# Reading an antibody interface on a putative oxidoreductase

The surface this antibody Fv covers lies on a putative oxidoreductase from Enterobacterales. It takes in the target's N-terminus, neighbouring strands, and a short helix with the loop after it. Every structure and binding outcome here is a computed prediction, not a measurement.

Target sequence: MNDKIRVGLIGYGYASKTFHAPLIMGTPGLELAAVSSSDETKVKADWPAVSVVSEPRHLFNDPHIDLTRDPDAQRYPFPAGESRVGSR

Starting Fv: VH: QVQLVESGGGVVRPGRSLRLSCAASGFTSSFYRDNWVRQAPGKGLEWVAYINSLVYKIQYRDSVKGRFTISRDDSKNTLYLQMNSLRTEDTAVYYCARREMVTWDETDREIITVVWGLGTTVTVSS VL: DIVMTQSPLSLSVTPGEPASISCRSSQSLLSIYGKNGLDWYLQKPGHSPQLLIYLASDRASGVPDRFSGSGSGTEYTLKISRVEAEDVGVYYCMQDLQFPFTFGQGTKLEIK

This is the structural model for those sequences.
């Protein structure tokens, strides 16, 4: 058995719902452990086992979240060749 | 067999610096969570700093923030604690500790191991 | 910060008799993942700490079954069903629910 990296995802808007959450869940070695969102219901509708917190600070302060992803650091769906991946 | 070995402790005057090392051997997991924990003479355990193997999450106790820096060198399989501006209240045995967790995909059973080093002594005195 | 309070701070036990150590936290240790983030450690004289119990009730590998942990929320107990001479040392509870990680004051167990 291998450890999984537990990812916290900041926000559950269009980019998170359609790209980031499915990508994390579909990537070997990663697990979507928690999402920060004001609307728990829409997260649970897609991912019943994922925990929801009300604010991003709860992800940063959680020792059980290894990595935090903020898709809203850039409004576009993909990086424009800048260091968006390295800003995590 | 897994092992953590600390080094770099010593006797220094207040305001000076020391760098502690924690050499890891025998571990097979690529992901783990490392801590420095200290124990002043005759006192209890006190958490100091945390780093995960990805170096994406680093945390310090408030009393050492800005003075201590935790880091890793993966090529040497070694954890470090750079301690600057040392104070007499930093006097302690310093332990490194490695926490690993394995979960089964279907059952979500967690098996946790924590390995401690033997400790290295830091004495800060005039 | 989560304050961890142990009682008693010192315990003297006749070999073969049970022992019980209590740990109280200033706030619930139940995580959003449904797990109680509490460890028990033993530090034997002259040694570094060793993990006994994690997630409040799960025994670490190699720990004898005379050690058991229980509790939830803000109150936790470590029990030793029959104390042996090798159980001497200082017992610490620790929470890993949130940073900073915090330990109880320790409970010194001695043989009487």
């Amino acid at each position: 058995m291998n450890d999984k990296i537990r990812v916290g995802l900041i926000g559950y808007g269009y980019a998170s719902k359609t790209f980031h959450a499915p990508l994390i869940m579909g990537t070997p070695g990663l697990e979507l452990a928690a999402v920060s969102s004001s609307d728990e219901t829409k997260v649970k509708a897609d991912w019943p086992a994922v925990s929801v917190v009300s604010e991003p600070r709860h992800l940063f302060n959680d020792p059980h979240i290894d990595l935090t992803r903020d898709p809203d650091a850039q409004r576009y769906p993909f990086p424009a060749g800048e260091s968006r991946v390295g800003s995590r | 067999q897994v092992q953590l070995v600390e080094s770099g402790g010593g006797v220094v005057r207040p305001g000076r610096s020391l760098r502690l090392s924690c050499a890891a051997s025998g571990f097979t997991s690529s992901f783990y969570r490392d801590n420095w924990v200290r124990q002043a003479p005759g006192k209890g355990l006190e958490w100091v700093a945390y780093i995960n193997s990805l170096v994406y999450k680093i945390q310090y106790r408030d009393s050492v923030k800005g003075r201590f820096t935790i880091s890793r060198d993966d090529s040497k399989n070694t954890l470090y604690l750079q301690m600057n501006s040392l104070r007499t209240e930093d006097t302690a045995v310093y332990y490194c500790a490695r926490r690993e967790m394995v979960t089964w995909d279907e059952t979500d059973r967690e098996i946790i191991t924590v390995v401690w080093g033997l400790g290295t002594t830091v004495t800060v005195s005039s | 910060d989560i304050v961890m309070t142990q009682s008693p701070l010192s315990l003297s036990v006749t070999p073969g008799e049970p022992a019980s150590i209590s740990c109280r936290s200033s706030q619930s240790l139940l995580s959003i993942y449904g797990k109680n983030g509490l460890d028990w450690y033993l530090q034997k004289p002259g040694h570094s700490p060793q993990l006994l119990i994690y997630l409040a009730s799960d025994r670490a590998s190699g720990v004898p079954d005379r050690f058991s942990g229980s509790g939830s929320g803000t109150e936790y107990t470590l029990k030793i069903s029959r104390v042996e001479a090798e159980d001497v040392g200082v017992y610490y509870c620790m929470q890993d629910l949130q940073f900073p990680f915090t330990f109880g004051q320790g409970t010194k167990l001695e043989i009487k």

Numbering runs sequentially along each chain, with no antibody scheme applied. Binder residues are marked heavy or light, and each candidate is built from, and compared with, the best design so far.

## 1. Heavy F31N

Predicted affinity for the heavy F31N variant stays about the same. The starting design cannot be placed reliably on the target, so there are no old contacts to compare. Heavy Asn31, in CDR-H1, hydrogen-bonds through its backbone to target Asp3 and also bonds to the backbone of target Lys4. These contacts bring no clear advantage, and the swap is set aside.

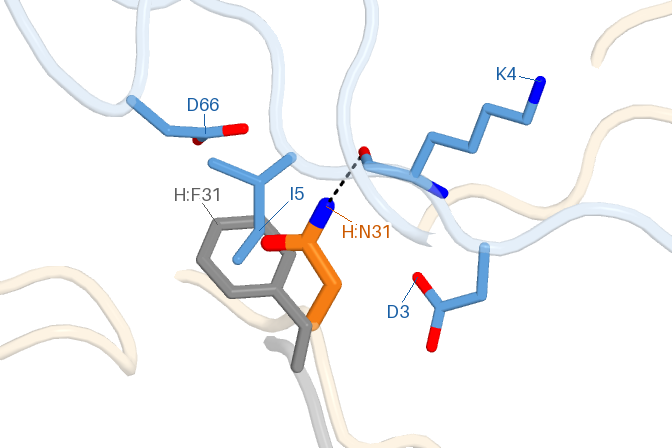
Heavy F31N near target Asp3, Lys4, Ile5 and Asp66, with the old side chain gray, the new one orange and target residues blue. These views use one predicted model apiece and draw its polar contacts as dashes; the text goes by what most predictions agree on, which may be fewer bonds.

## 2. Heavy N52P

The model estimates that heavy N52P diminishes binding. Neither version has a dependable pose, so contacts cannot explain it. Proline removes an amide side chain and restricts the backbone, either of which might hurt CDR-H2.

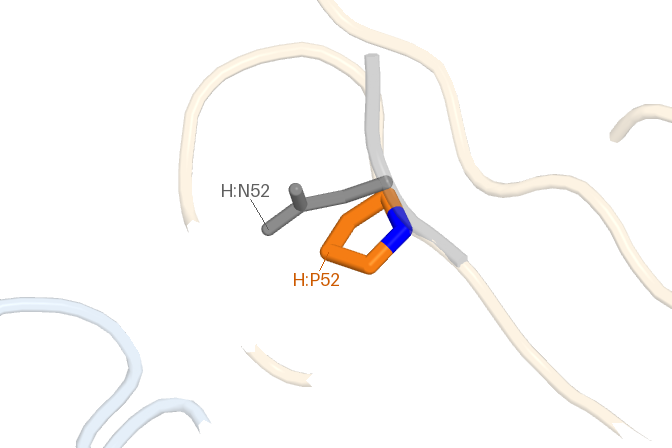
Heavy N52P, with the old binder laid onto the new pose and no target residue close enough to draw.

## 3. Light G37Y

Light G37Y, assessed against the target, shows a predicted gain in affinity. Where the pose was uncertain, light Tyr37 in CDR-L1 now rests against target His64. An aromatic ring plausibly offers the histidine a contact surface that glycine cannot. This becomes the best design so far.

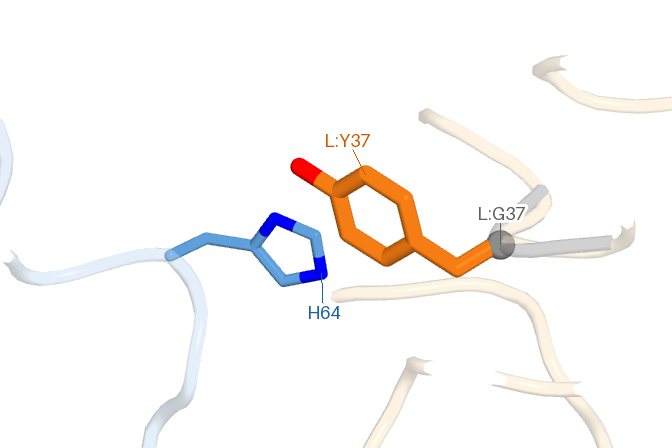
Light G37Y beside target His64, with the old binder laid onto the new pose.

## 4. Heavy F31N

Against the best design so far, heavy F31N is predicted to make a better binder. Heavy Phe31 lies against target Ile5 and Asp66, whereas asparagine hydrogen-bonds to the backbone of target Lys4. The heavy Ser30 backbone gains a bond to target Asp3 and heavy Leu54 meets target Asp66, although heavy Arg33 nears the like-charged target Arg6.

The swap is kept. It was neutral in candidate 1, so its value seems to depend on light Tyr37, perhaps because that residue settles the pose.

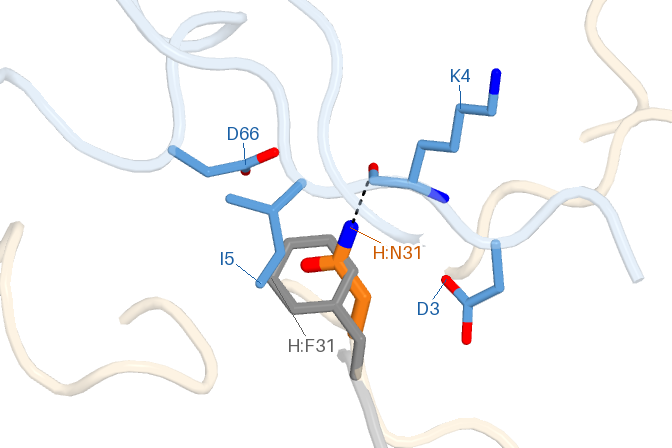
Heavy F31N among target Asp3, Lys4, Ile5 and Asp66.

## 5. Heavy V55L and M101R

Heavy V55L with M101R is expected to leave the Fv better able to bind. In CDR-H3, heavy Met101 only grazes the target. Arginine forms a salt bridge with target Asp3, bonds to the target Lys4 backbone and lies along target Arg6 despite their shared charge. Heavy position 55 goes from brushing target Ala80 to no stable contact.

The contacts suggest arginine matters more, but neither swap is tested alone. Both carry forward.

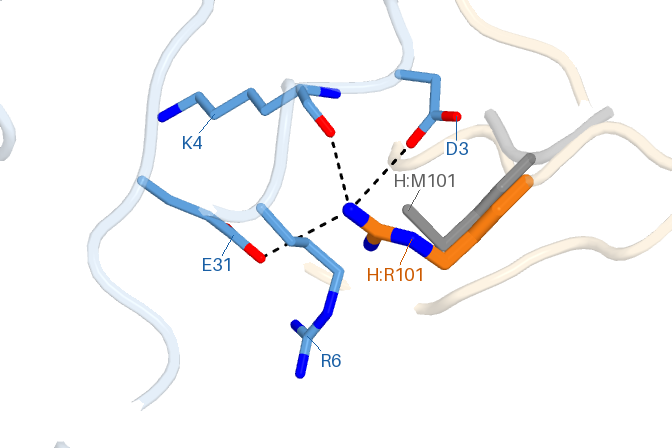
Heavy M101R with target Asp3, Lys4, Arg6 and Glu31.

## 6. Heavy V102R

Predicted affinity for the heavy V102R variant goes up. Valine touches target Met1, while arginine spans target Met1 and Asn2, probably thanks to its length. Heavy Ile111 also meets target Met1, and heavy Asn31 bonds to the target Asp3 backbone, though heavy Arg101 loses its bond to target Lys4. This is now the best design so far.

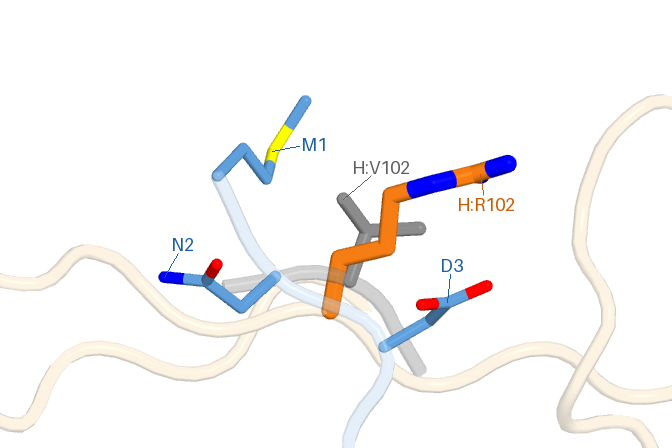
Heavy V102R beside target Met1, Asn2 and Asp3.

## 7. Heavy R33K

By the model's estimate, heavy R33K leaves binding essentially unchanged. Lysine preserves the salt bridge to target Asp66, suggesting that either positive side chain serves. It also avoids arginine's close approach to target Arg6, but heavy Asn31 loses contact with target Ile5. Heavy Arg33 stays.

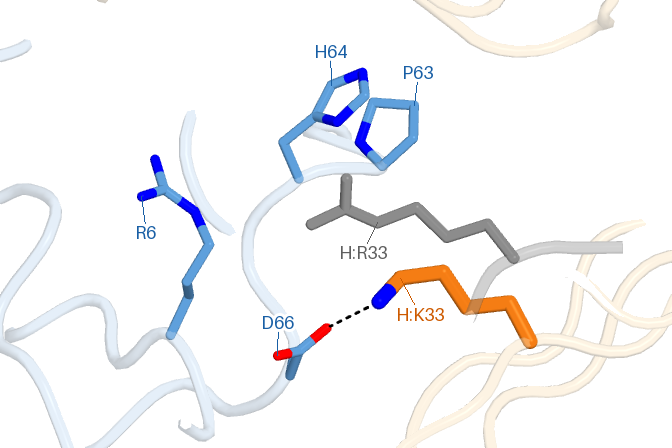
Heavy R33K with target Arg6, Pro63, His64 and Asp66.

## 8. Heavy N52R and light Y37S

Heavy N52R with light Y37S shows a large computed loss in affinity. Beforehand, heavy Asn52 bonds to the target Asp66 backbone and light Tyr37 sits against target His64. Afterwards, no reliable pose emerges. Arginine may crowd a site suited to a small amide, and serine lacks the ring, but their effects cannot be separated.

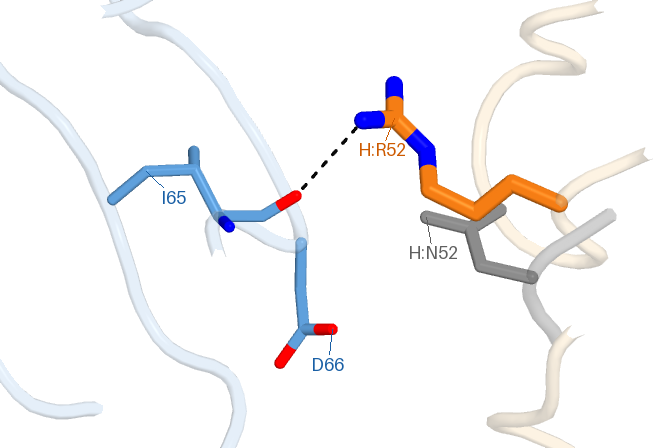
Heavy N52R near target Ile65 and Asp66.

## 9. Heavy L54H and light Y37D

Compared with the best design so far, heavy L54H plus light Y37D is predicted to give a much poorer binder. Heavy Leu54 nestles against target Ile5, Asp66 and Leu67, of which histidine keeps only Ile5. Light Asp37 replaces ring packing with a hydrogen bond to target His64, and several CDR-H1 contacts disappear. The new bond apparently cannot repay the lost packing, though either swap could be responsible.

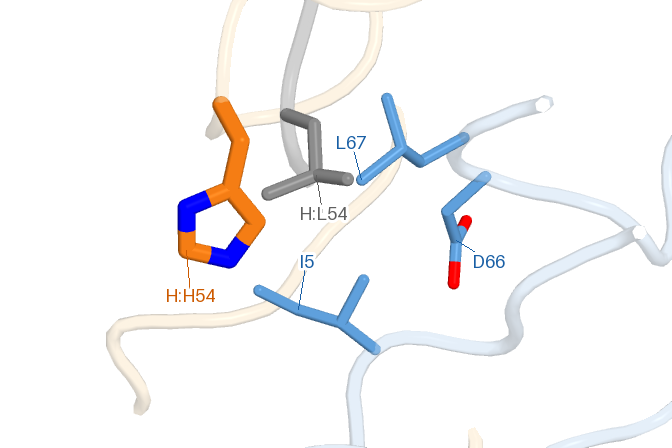
Heavy L54H beside target Ile5, Asp66 and Leu67.

## 10. Heavy K57F

The heavy K57F variant is expected to be less able to bind. Heavy Lys57, in CDR-H2, hydrogen-bonds to the backbone of target Leu59, Phe60, Asp62 and Ile65, where the helix runs into a loop. Exposed carbonyls at a helix end suit a positive amine. Phenylalanine merely leans on target Asn61 and cannot donate those bonds, which likely explains the drop.

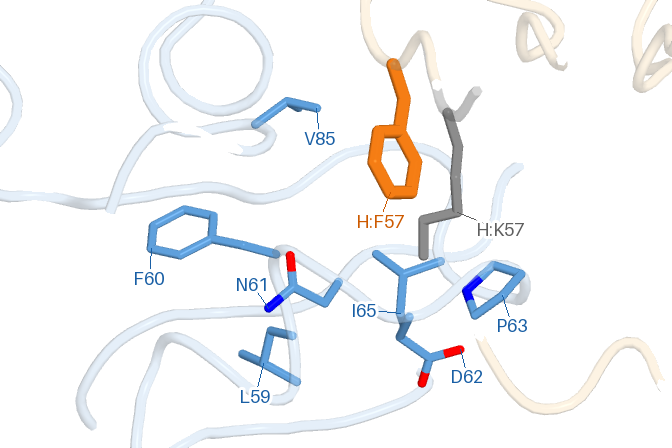
Heavy K57F with target Leu59, Phe60, Asn61, Asp62 and Ile65.

## 11. Heavy R101K and light Q98Y

Predicted affinity goes down with heavy R101K and light Q98Y. In the best design so far, heavy Arg101 pairs with target Glu31 and lies along target Arg6. Lysine loses both interactions yet remains near that arginine's positive charge. Light position 98, in CDR-L3, only skims the target either way. The heavy swap looks the likelier cause, but it is not isolated.

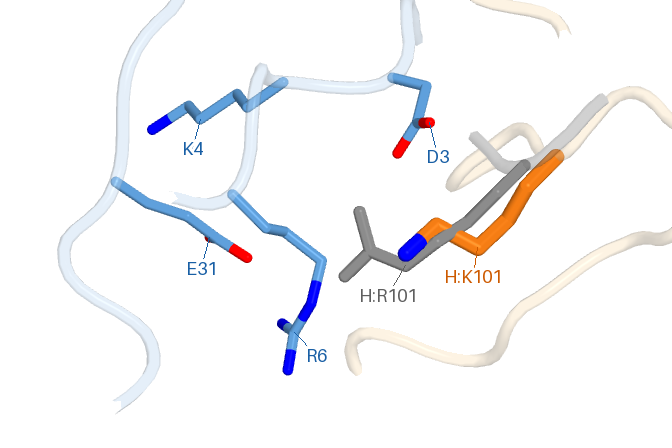
Heavy R101K among target Asp3, Lys4, Arg6 and Glu31.

## 12. Light Y37K

The model estimates that light Y37K weakens binding. Lysine gives up tyrosine's contact with target His64 and finds no lasting partner. Light Tyr33 picks up that histidine, but heavy Asn31 loses its contacts with target Ile5 and Asp66. As in candidate 3, the ring seems to help seat the wider interface.

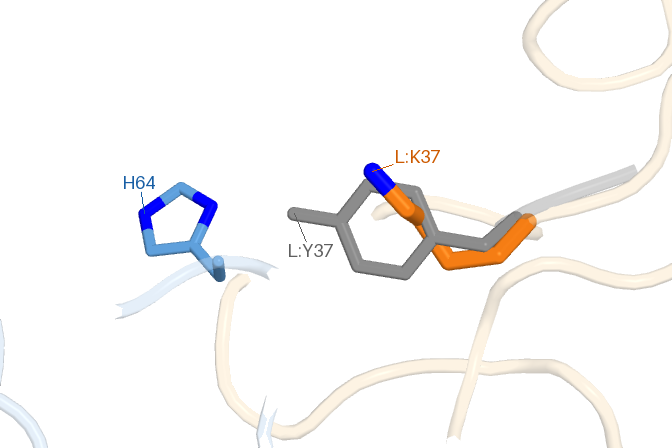
Light Y37K beside target His64.

## 13. Heavy R102K

Heavy R102K, modelled against the target, shows no real change in affinity. Lysine covers target Met1 and Asn2 just as arginine does, so a long, positive side chain appears sufficient. Heavy Arg102 is retained.

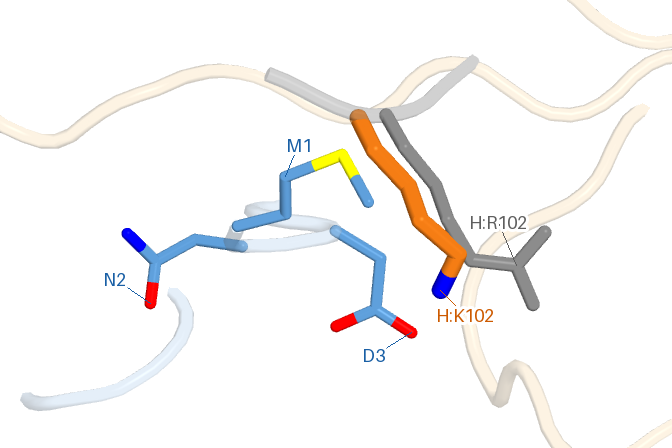
Heavy R102K with target Met1, Asn2 and Asp3.

## 14. Heavy S29G

Against the best design so far, heavy S29G is predicted to give an equivalent binder. Serine's hydrogen bond to target Asp3 dwindles to a glancing contact, while the heavy Asn31 backbone gains a bond to the same aspartate, possibly compensating. The swap is not adopted.

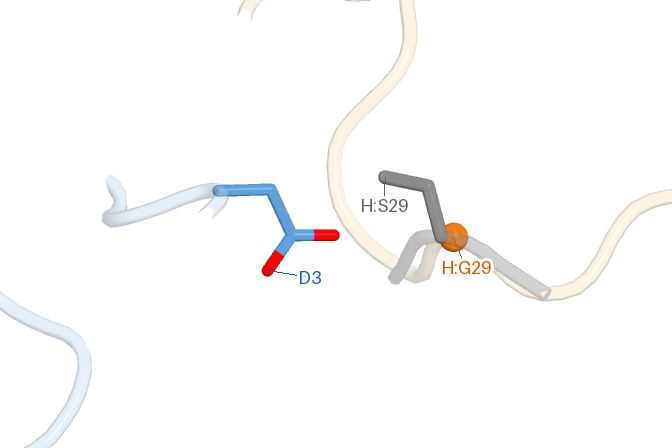
Heavy S29G near target Asp3.

## 15. Heavy T103P

Heavy T103P is expected to leave the Fv less able to bind. Heavy Thr103 makes a backbone-to-backbone hydrogen bond with target Asn2. Proline touches target Met1, Asn2 and Asp3 but loses that bond, perhaps because it has no backbone NH or reshapes CDR-H3. Heavy Arg33 and Arg101 gain salt bridges to target Asp3, while heavy Ser29 and Ser30 let go of it.

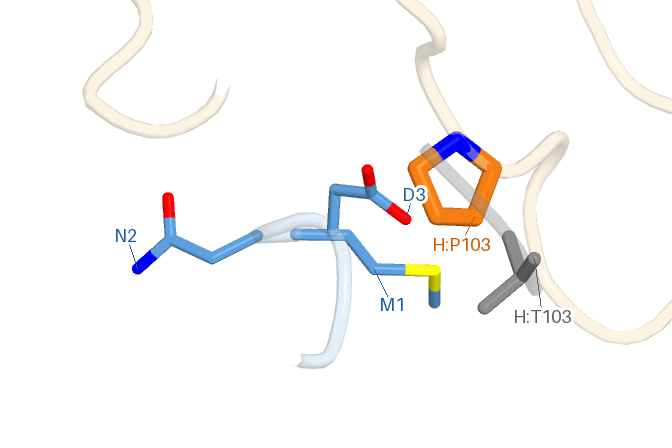
Heavy T103P beside target Met1, Asn2 and Asp3.

## 16. Heavy R33G and K57L

Predicted affinity falls sharply with heavy R33G and K57L. Glycine removes the salt bridge from heavy position 33 to target Asp66, and leucine only brushes the helix end where lysine bonded to the backbone. Heavy Arg101 switches from target Glu31 to Asp66. Losing both positive anchors plausibly explains the size of the fall, though each one's share is unknown.

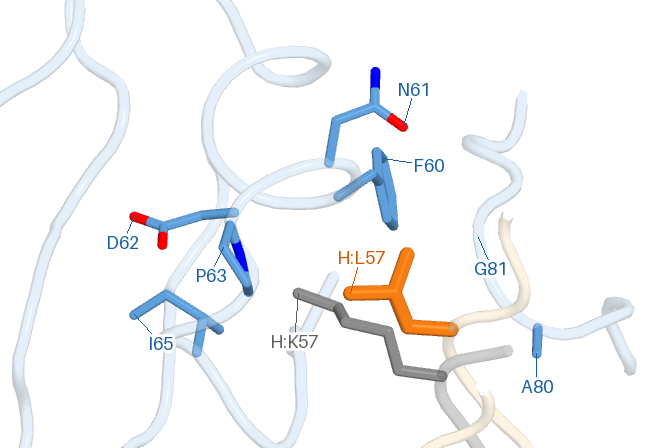
Heavy K57L with target Phe60, Asn61, Asp62, Pro63 and Ile65.

## 17. Heavy L54W and D105S

In the model's estimate, heavy L54W with D105S reduces binding. Tryptophan keeps leucine's contact with target Ile5 but loses target Asp66 and Leu67, as histidine did, hinting that rings fit poorly here. Heavy Ser105 also lacks aspartate's hydrogen bond to target Asn2, so either swap may contribute.

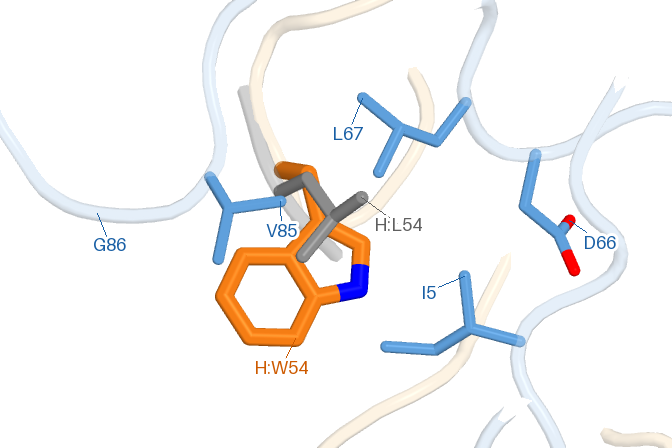
Heavy L54W near target Ile5, Asp66 and Leu67.

## 18. Heavy R102K and light L97A

Heavy R102K with light L97A shows about the same computed affinity. Lysine again preserves the contacts with target Met1 and Asn2. Light position 97 hardly reaches target Pro63 and His64 as either leucine or alanine, so trimming it probably costs little. Neither swap is kept.

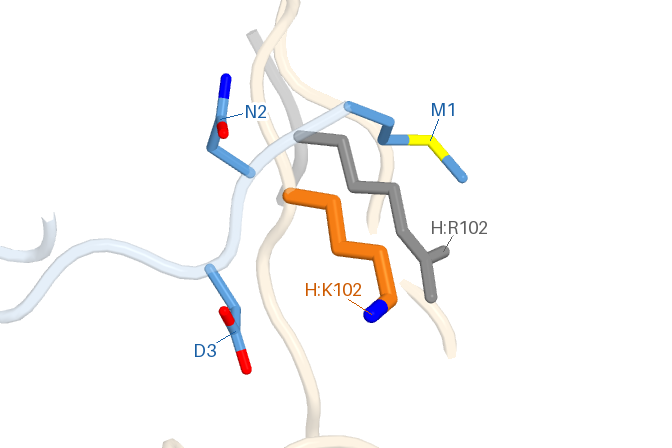
Heavy R102K beside target Met1, Asn2 and Asp3.

## What this target wants from a binder

The best design overall is candidate 6, which carries light G37Y and heavy F31N, V55L, M101R and V102R. It is predicted to bind far better than the start, with a confidently modelled interface.

Final Fv: VH: QVQLVESGGGVVRPGRSLRLSCAASGFTSSNYRDNWVRQAPGKGLEWVAYINSLLYKIQYRDSVKGRFTISRDDSKNTLYLQMNSLRTEDTAVYYCARRERRTWDETDREIITVVWGLGTTVTVSS VL: DIVMTQSPLSLSVTPGEPASISCRSSQSLLSIYGKNYLDWYLQKPGHSPQLLIYLASDRASGVPDRFSGSGSGTEYTLKISRVEAEDVGVYYCMQDLQFPFTFGQGTKLEIK

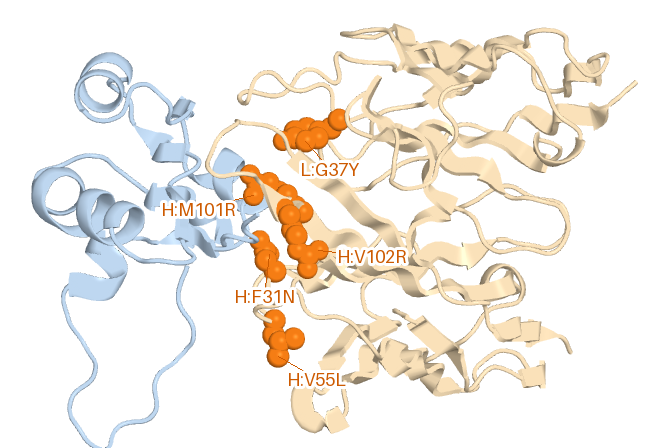
The whole final complex, with the target pale blue, the binder pale orange and side chains that differ from the start as orange spheres.

Along the target's N-terminus, the predictions favor hydrogen bonding and reach. That means asparagine at heavy 31 (with light Tyr37 present), arginine or lysine at heavy 102, and a backbone at heavy 103 free to bond with target Asn2. Arginine at heavy 101, reaching target Glu31, also looks preferred, though only paired swaps test it.

Around the target's helix and following loop, they favor tyrosine at light 37 against His64, lysine at heavy 57 for the backbone carbonyls, and a positive residue at heavy 33 for Asp66. Heavy Asn52 and Leu54 appear to supply a compact amide and aliphatic packing nearby. Light Phe99 and Phe101 contact target Pro63 but remain untested.

The predictions argue against proline at heavy 52 or 103, hydrophobic replacements for heavy Lys57, and small or charged replacements for light Tyr37. Rings at heavy 54 are suspect too, while heavy 29 and light 97 seem to tolerate smaller residues.